# Designing a minibinder for a Streptomyces reductase

The target is 3-oxoacyl-[acyl-carrier protein] reductase from an unclassified Streptomyces.

Target sequence: MPAPGHAHYAAAKSAVVMHARAAAQEYGPDGIRVNTVSPGLIERDGLAEAWPEGVRRRREASAVGRLGRPEDVGDACVFLASPLASWIAGHDLVVDGGATARPTW

Starting binder: MSKKGAFLVIFYNPKDGSFKLPPGVSKEAIELFKKYLEEFIKEVKKEGTELAKYKEKIAKSFIKELEKKLEELAQ

This is the structural model for those sequences.
């Protein structure tokens, strides 16, 4: 179940993803692809000190058993902005090591 | 915190390889993705492959677009 406050984030994210899907349809005839990159929790200096329980929970929730790294996000961005993603449009590419593959509600 | 995660919408034009970021991307998302891409470039520069050079080129273009958006929000 989402915590209090998460409903606003979920609604805002859903609106952006829906707008990206609509934009993909609108600009697709011009050959333009529109996609979203949505990272999970990414390592940064001081994160474990500031939020030790959250880091532990997110590491455990990840199917790959680690937090994301900046290069995980960078690779996803490059992939979507390249010919390699030529048949991907209107997609929300979640980059979280599978953490949201489990039910969270 | 008003937002707990960040996401980036990418408009990619394969005709010229360009991309754009739409209006409405938050300042927090811009700063966060810029930081990710800066760290990404540091790691990619350690590699010597043609793929790494391509990744660096695209990541620098992303940072340039993110910096444009950040300047627009500051005005």
């Amino acid at each position: 179940m989402p915590a209090p406050g998460h409903a606003h984030y979920a609604a805002a994210k859903s609106a952006v993803v829906m707008h990206a899907r609509a934009a993909a349809q609108e600009y697709g005839p011009d050959g333009i692809r529109v996609n979203t990159v949505s990272p999970g929790l990414i390592e940064r200096d001081g994160l474990a000190e500031a939020w030790p329980e959250g880091v532990r929970r997110r590491r455990e929730a990840s199917a790959v058993g680690r937090l994301g790294r900046p290069e995980d996000v960078g690779d996803a961005c490059v992939f979507l902005a390249s010919p390699l993603a030529s048949w991907i449009a209107g997609h929300d590419l979640v980059v979280d090591g599978g953490a949201t593959a489990r039910p969270t509600w | 915190m008003s937002k707990k995660g960040a996401f980036l919408v990418i408009f990619y034009n394969p005709k010229d390889g360009s991309f754009k970021l739409p209006p409405g991307v938050s300042k927090e998302a811009i700063e966060l993705f810029k930081k990710y891409l800066e760290e990404f470039i540091k790691e990619v520069k350690k590699e010597g492959t043609e793929l790494a050079k391509y990744k660096e080129k695209i990541a620098k273009s992303f940072i340039k677009e993110l910096e444009k958006k950040l300047e627009e929000l500051a005005q």

Nothing here is measured experimentally; all structures and binding effects are computational predictions.

## F11I, Y36F and L73I

How do F11I, Y36F and L73I alter recognition of the target? Predicted recognition is about the same, so the starting design remains the current lead.

On the binder's first strand, Phe11 spans target Ala23, Tyr27, Ile32 and Val34, whereas the smaller Ile11 keeps only Val34. In its first helix, Phe36 loses target Pro70. Binder position 73 makes no steady contact either way. A new contact between binder Lys4 and target Tyr9 may offset the losses.

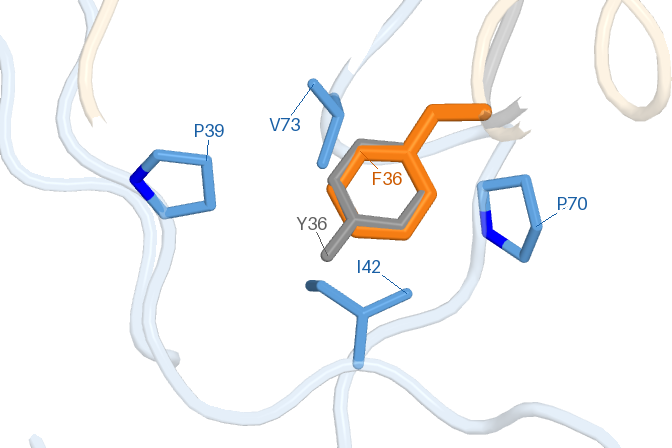
Y36F near target Pro39, Ile42, Pro70 and Val73, with the old side chain gray, the new one orange and target residues blue. The close-ups each come from a single predicted structure, whose polar contacts are dashed; the text goes by what most predictions agree on, which may be fewer bonds.

## F40H

May I ask whether F40H is good or bad news for binding? Bad news, by prediction.

Phe40, in the binder's first helix, lies against target Glu71, Gly74, Asp75 and Val78. Histidine hydrogen-bonds to Asp75 but loses Val78, suggesting that a polar bond cannot replace hydrophobic coverage here.

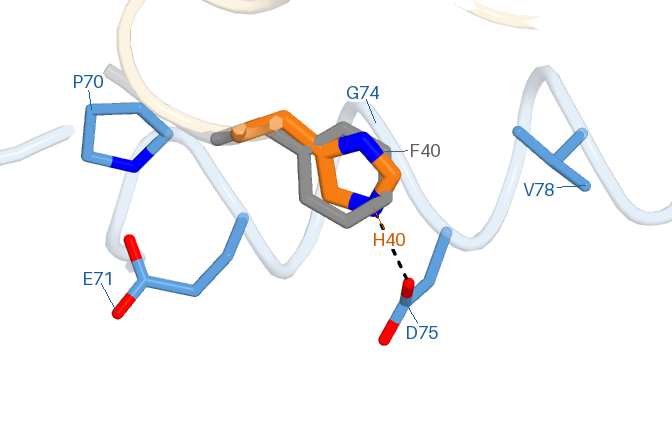
F40H beside target Glu71, Gly74, Asp75 and Val78.

## F33L, E39I and I58L

What happens when the binder carries F33L, E39I and I58L? Predicted binding deteriorates sharply.

The ring of Phe33, in the binder's first helix, covers target Val37, Pro39, Val73 and Cys77, while leucine merely grazes Val73. Binder positions 39 and 58 keep their target partners, Pro70 and Val78. The uncovered patch is the likeliest cause, though no substitution is isolated.

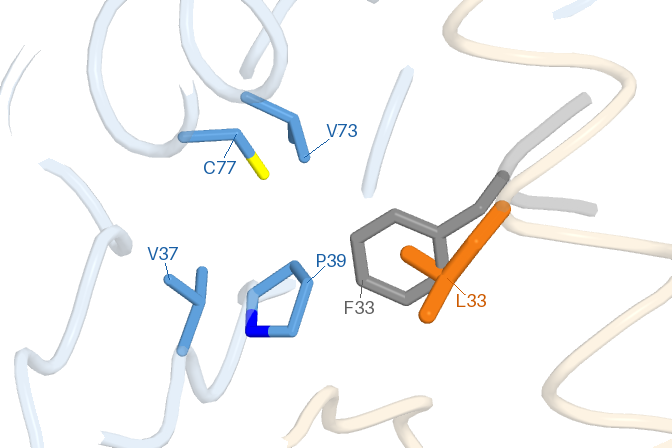
F33L among target Val37, Pro39, Val73 and Cys77.

## Y36F

What does Y36F alone do to affinity? It lowers predicted affinity.

Without the hydroxyl, the ring still meets target Ile42, Pro70 and Val73, although binder Phe33 loses target Cys77. A subtle packing shift is possible, but the contacts do not explain why Y36F is tolerated alongside F11I and L73I.

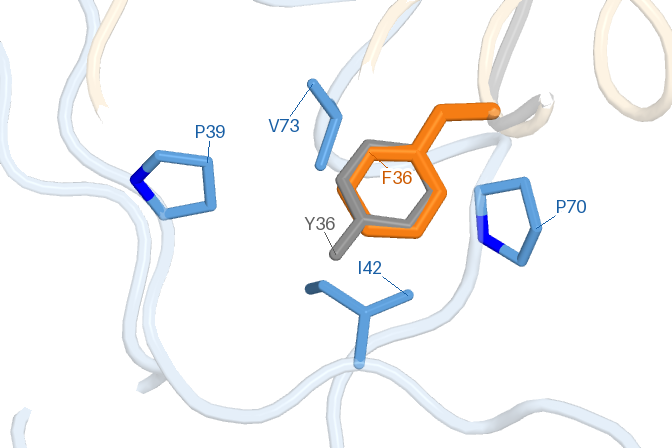
Y36F beside target Pro39, Ile42, Pro70 and Val73.

## A6V, I10P and Y12F

How would A6V, I10P and Y12F change the interaction? They are predicted to weaken it greatly.

Binder Ile10 and Tyr12 form backbone hydrogen bonds with target Asn35 and Arg33, pairing strand with strand. Both bonds vanish, and Phe12 retains only target Ala81. Binder loop position 6 stays in light contact. Proline lacks an amide hydrogen and fits strands poorly, making I10P the main suspect.

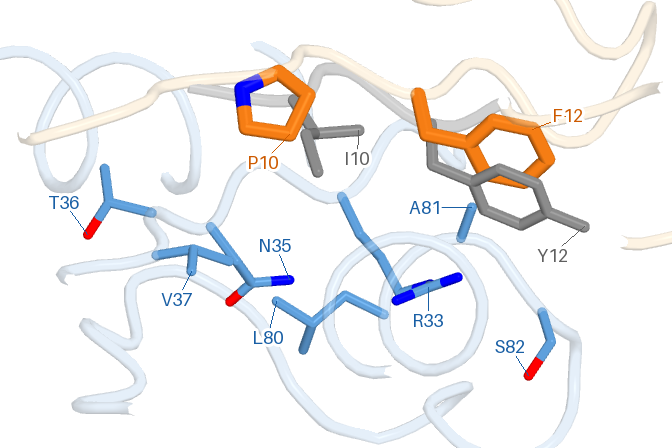
I10P and Y12F near target Arg33, Asn35 and Ala81.

## L8S, F40H and I58L

How do L8S, F40H and I58L alter recognition? Predicted recognition is far worse, with no reliable placement of the binder.

In the current lead, Leu8 bonds to the backbone of target Val37, while Phe40 and Ile58 share target Val78. F40H is already unfavorable alone, and serine might further loosen the strand, but there are no dependable new contacts to check.

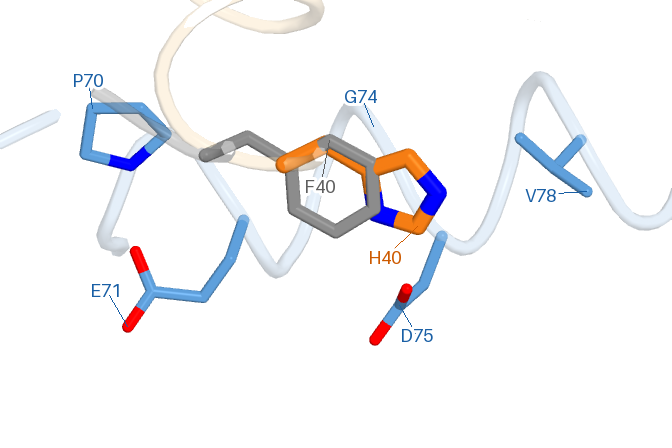
F40H with target Pro70, Glu71, Gly74, Asp75 and Val78.

## K4E, V9T and E43A

Are K4E, V9T and E43A good or bad news for binding? The prediction is good news, and this variant becomes the current lead.

In the binder's opening loop, Lys4 only brushes target Tyr9, whereas Glu4 forms a salt bridge with target Arg58. Binder Thr9 keeps valine's strand-friendly branching and adds a hydrogen bond to target Thr36. Binder Glu43 sits near the similarly negative target Glu71; alanine removes that likely repulsion and packs against it. Any of these could contribute.

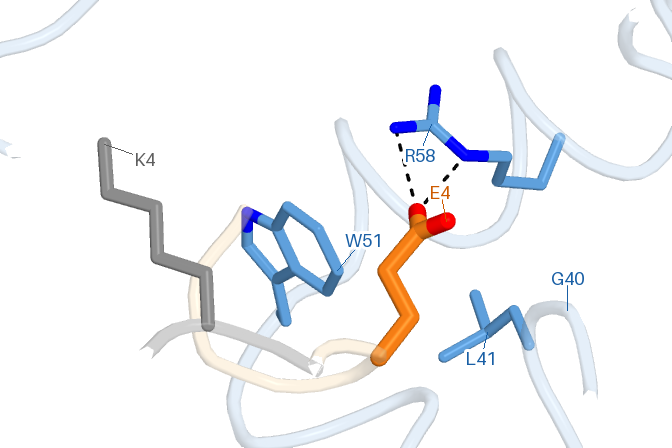
K4E near target Leu41, Trp51 and Arg58, with the old binder laid onto the new pose.

## I10D, F33M and Y36A

What happens with I10D, F33M and Y36A? Predicted binding falls steeply, and no trustworthy pose emerges.

Aspartate puts a charge into the binder strand that pairs with target Asn35. The other substitutions remove both rings around target Val73. Each is plausibly costly, but their effects cannot be separated.

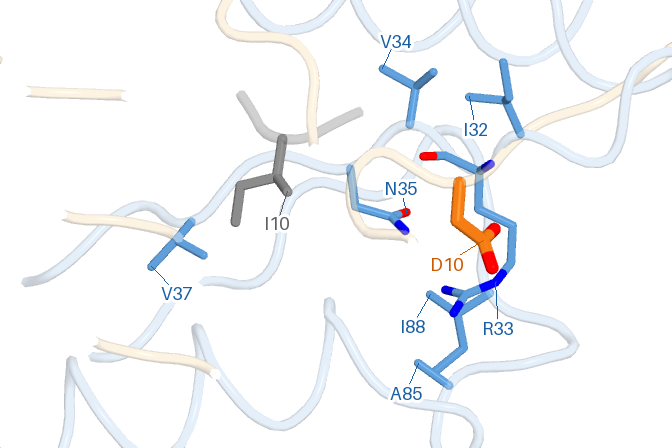
I10D near target Arg33, Val34 and Asn35, with the variant laid onto the earlier design's pose.

## F11K, Y12F and L37F

What do F11K, Y12F and L37F do to affinity? They leave predicted affinity about level, and the current lead stands.

Binder Lys11 loses target His19 and Ala23 but keeps Tyr27, Ile32 and Val34, presumably through its long hydrocarbon stem. Binder Phe12 preserves tyrosine's backbone bond and packing, so that hydroxyl seems dispensable. In the first helix, Phe37 reaches target Cys77, perhaps compensating as binder Phe33 loses it.

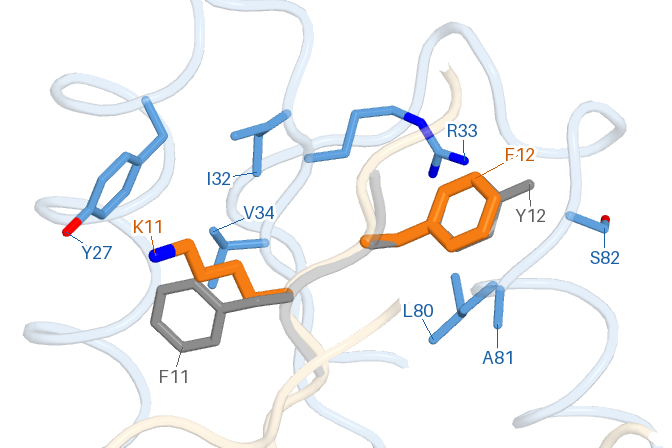
F11K and Y12F near target Tyr27, Ile32, Arg33, Val34 and Ala81.

## A6P, F33Y and I58V

How would A6P, F33Y and I58V change the interaction? They would weaken it, according to the prediction.

Binder Tyr33 keeps target Pro39, Val73 and Cys77 but loses Val37; its hydroxyl may suit this nonpolar patch poorly. Binder Pro6 remains peripheral and Val58 still meets target Val78, though a stiffer loop or smaller side chain could also matter.

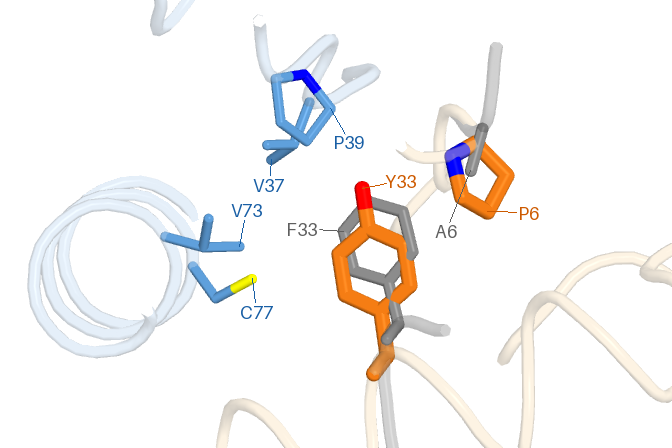
F33Y and A6P near target Val37, Pro39, Val73 and Cys77.

## F19I

How does F19I alter recognition? Predicted recognition improves, and this variant takes over as the current lead.

On the binder's second strand, Phe19 hardly reaches target Ala81, while isoleucine settles against it. The compact, branched side chain probably fits better, and this substitution earns the credit alone.

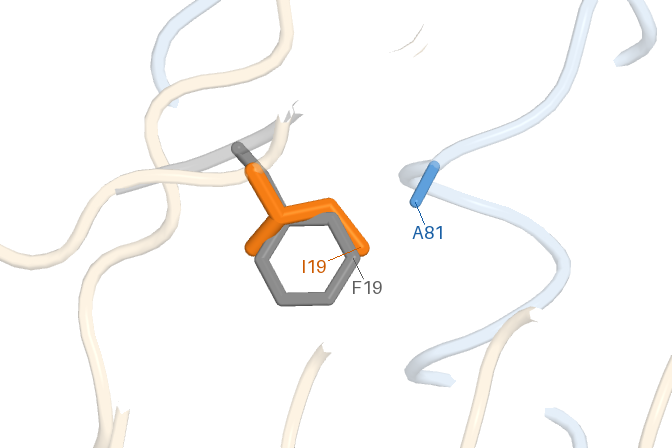
F19I beside target Ala81.

## M1Q

Is M1Q good or bad news for binding? Neither, by prediction.

Binder Met1 only skims target Arg44, and glutamine finds no steady partner. This end of the chain appears to contribute little.

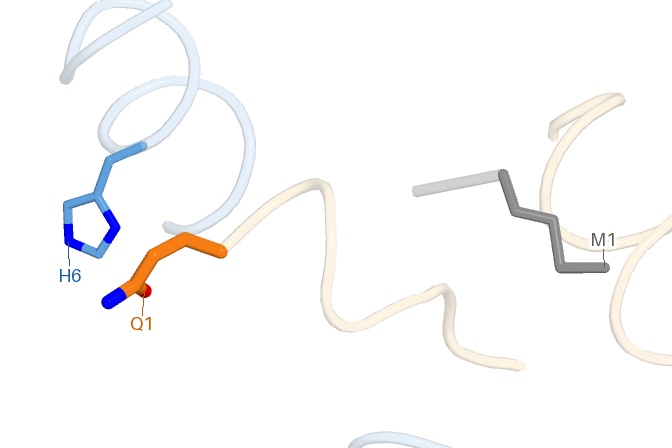
M1Q near target His6, with the old binder laid onto the new pose.

## E4A

What happens when the binder carries E4A? Predicted binding stays level.

In the current lead, Glu4 rests against target Tyr9, without the earlier salt bridge to Arg58. Alanine keeps only a faint touch, so neither the charge nor that packing seems essential.

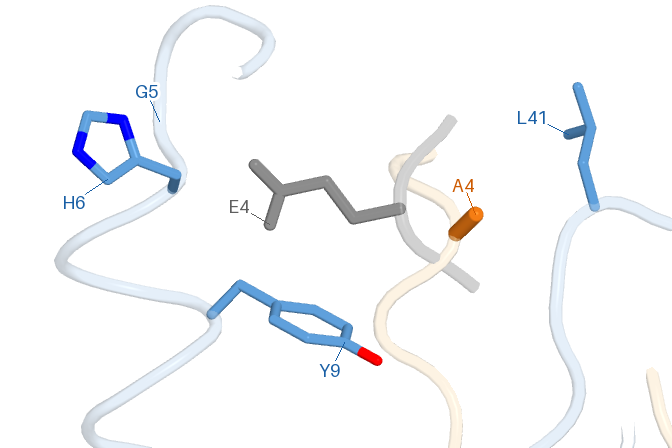
E4A near target Gly5, His6, Tyr9 and Leu41.

## M1Q, F7V and Y54I

What do M1Q, F7V and Y54I do to affinity? Predicted affinity hardly moves, so none is carried forward.

Binder Gln1 again lacks a partner. In the loop, Val7 keeps target Lys13 and Val16 and gains Thr36, but loses Tyr9, Ala12 and Ser38. In the second helix, Ile54 gives up target Val78 and Ser82. Binder Thr9 also loses its hydrogen bond. New contacts, including a backbone bond between binder Glu4 and target Tyr9, may compensate.

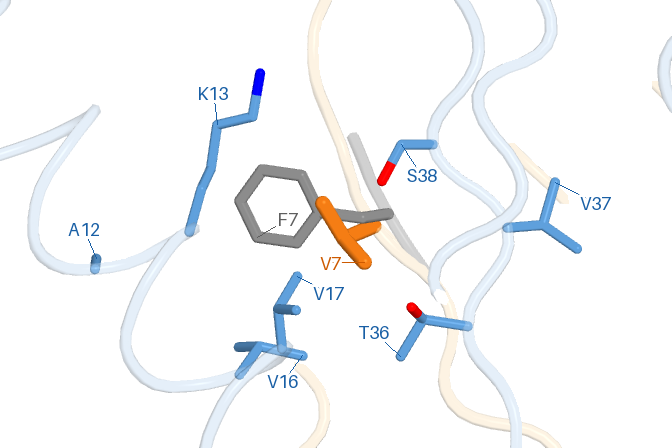
F7V near target Ala12, Lys13, Val16, Thr36 and Ser38.

## E4N

How would E4N change the interaction? It is predicted to make little difference.

Like alanine, asparagine only grazes target Tyr9, and binder Tyr36 also loses target Pro70. This second neutral replacement suggests that Glu4's charge is not what sustains the earlier gain.

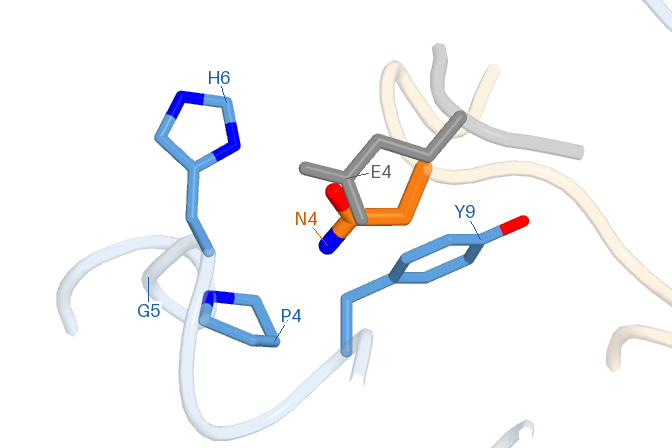
E4N near target Pro4, Gly5, His6 and Tyr9.

## L8F, T9Y and F11L

How do L8F, T9Y and F11L alter recognition? Predicted recognition worsens markedly.

Binder Phe8 keeps its backbone bond and adds packing against target Val37, Pro39 and Val73. Binder Tyr9 spreads over target Val16, His19, Ala20 and Val34, trading the hydrogen bond to Thr36 for one to His19. Binder Leu11 loses target His19 and Ala23, and Tyr12 loses packing on target Arg33 and Ser82. The new rings may crowd the strand, but the contacts alone do not explain so large a drop.

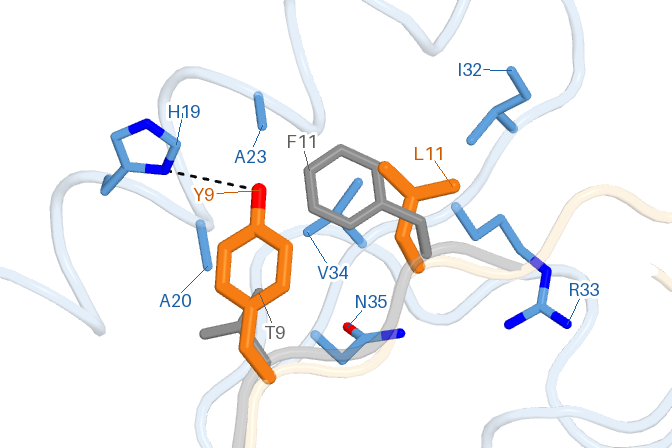
T9Y and F11L near target His19, Ala20, Ala23, Ile32 and Val34.

## What the target wants from a binder

The best design carries K4E, V9T, F19I and E43A. It is predicted to bind far better than the starting design, with a confidently modelled interface.

Final binder: MSKEGAFLTIFYNPKDGSIKLPPGVSKEAIELFKKYLEEFIKAVKKEGTELAKYKEKIAKSFIKELEKKLEELAQ

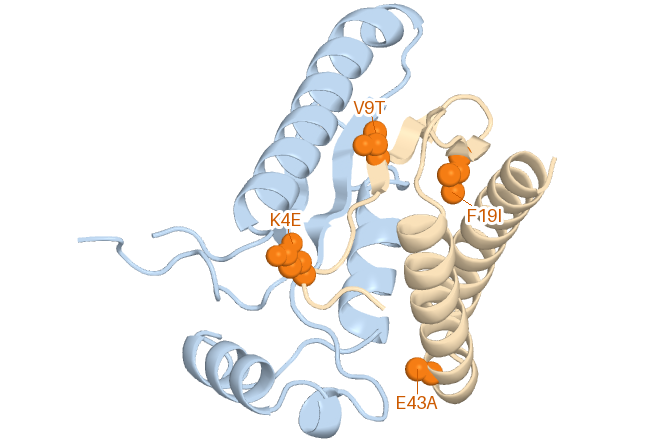
The final complex, with the target pale blue, the binder pale orange and side chains that differ from the start as orange spheres.

The predictions favor a binder strand whose positions 8, 10 and 12 pair with the backbone of target Val37, Asn35 and Arg33. They favor hydrophobic side chains at 8 and 10, a small one such as threonine at 9, and an aromatic ring at 12.

On the binder's first helix, they favor Phe33, Tyr36 and Phe40 covering the target surface from Pro70 to Val78, with a small, uncharged residue at 43 opposite target Glu71. Binder Ile19 suits target Ala81. The second helix adds packing through Ile58 and Phe62, plus a salt bridge from Lys55 to target Asp75. Binder positions 1 and 4 are forgiving, and 7, 11 and 54 accept changes in the combinations tried.

The predictions argue against histidine at binder position 40 and against Y36F alone. Less certainly, because these come in combinations, they discourage replacing Phe33, placing proline or aspartate at 10, and putting large rings at both 8 and 9.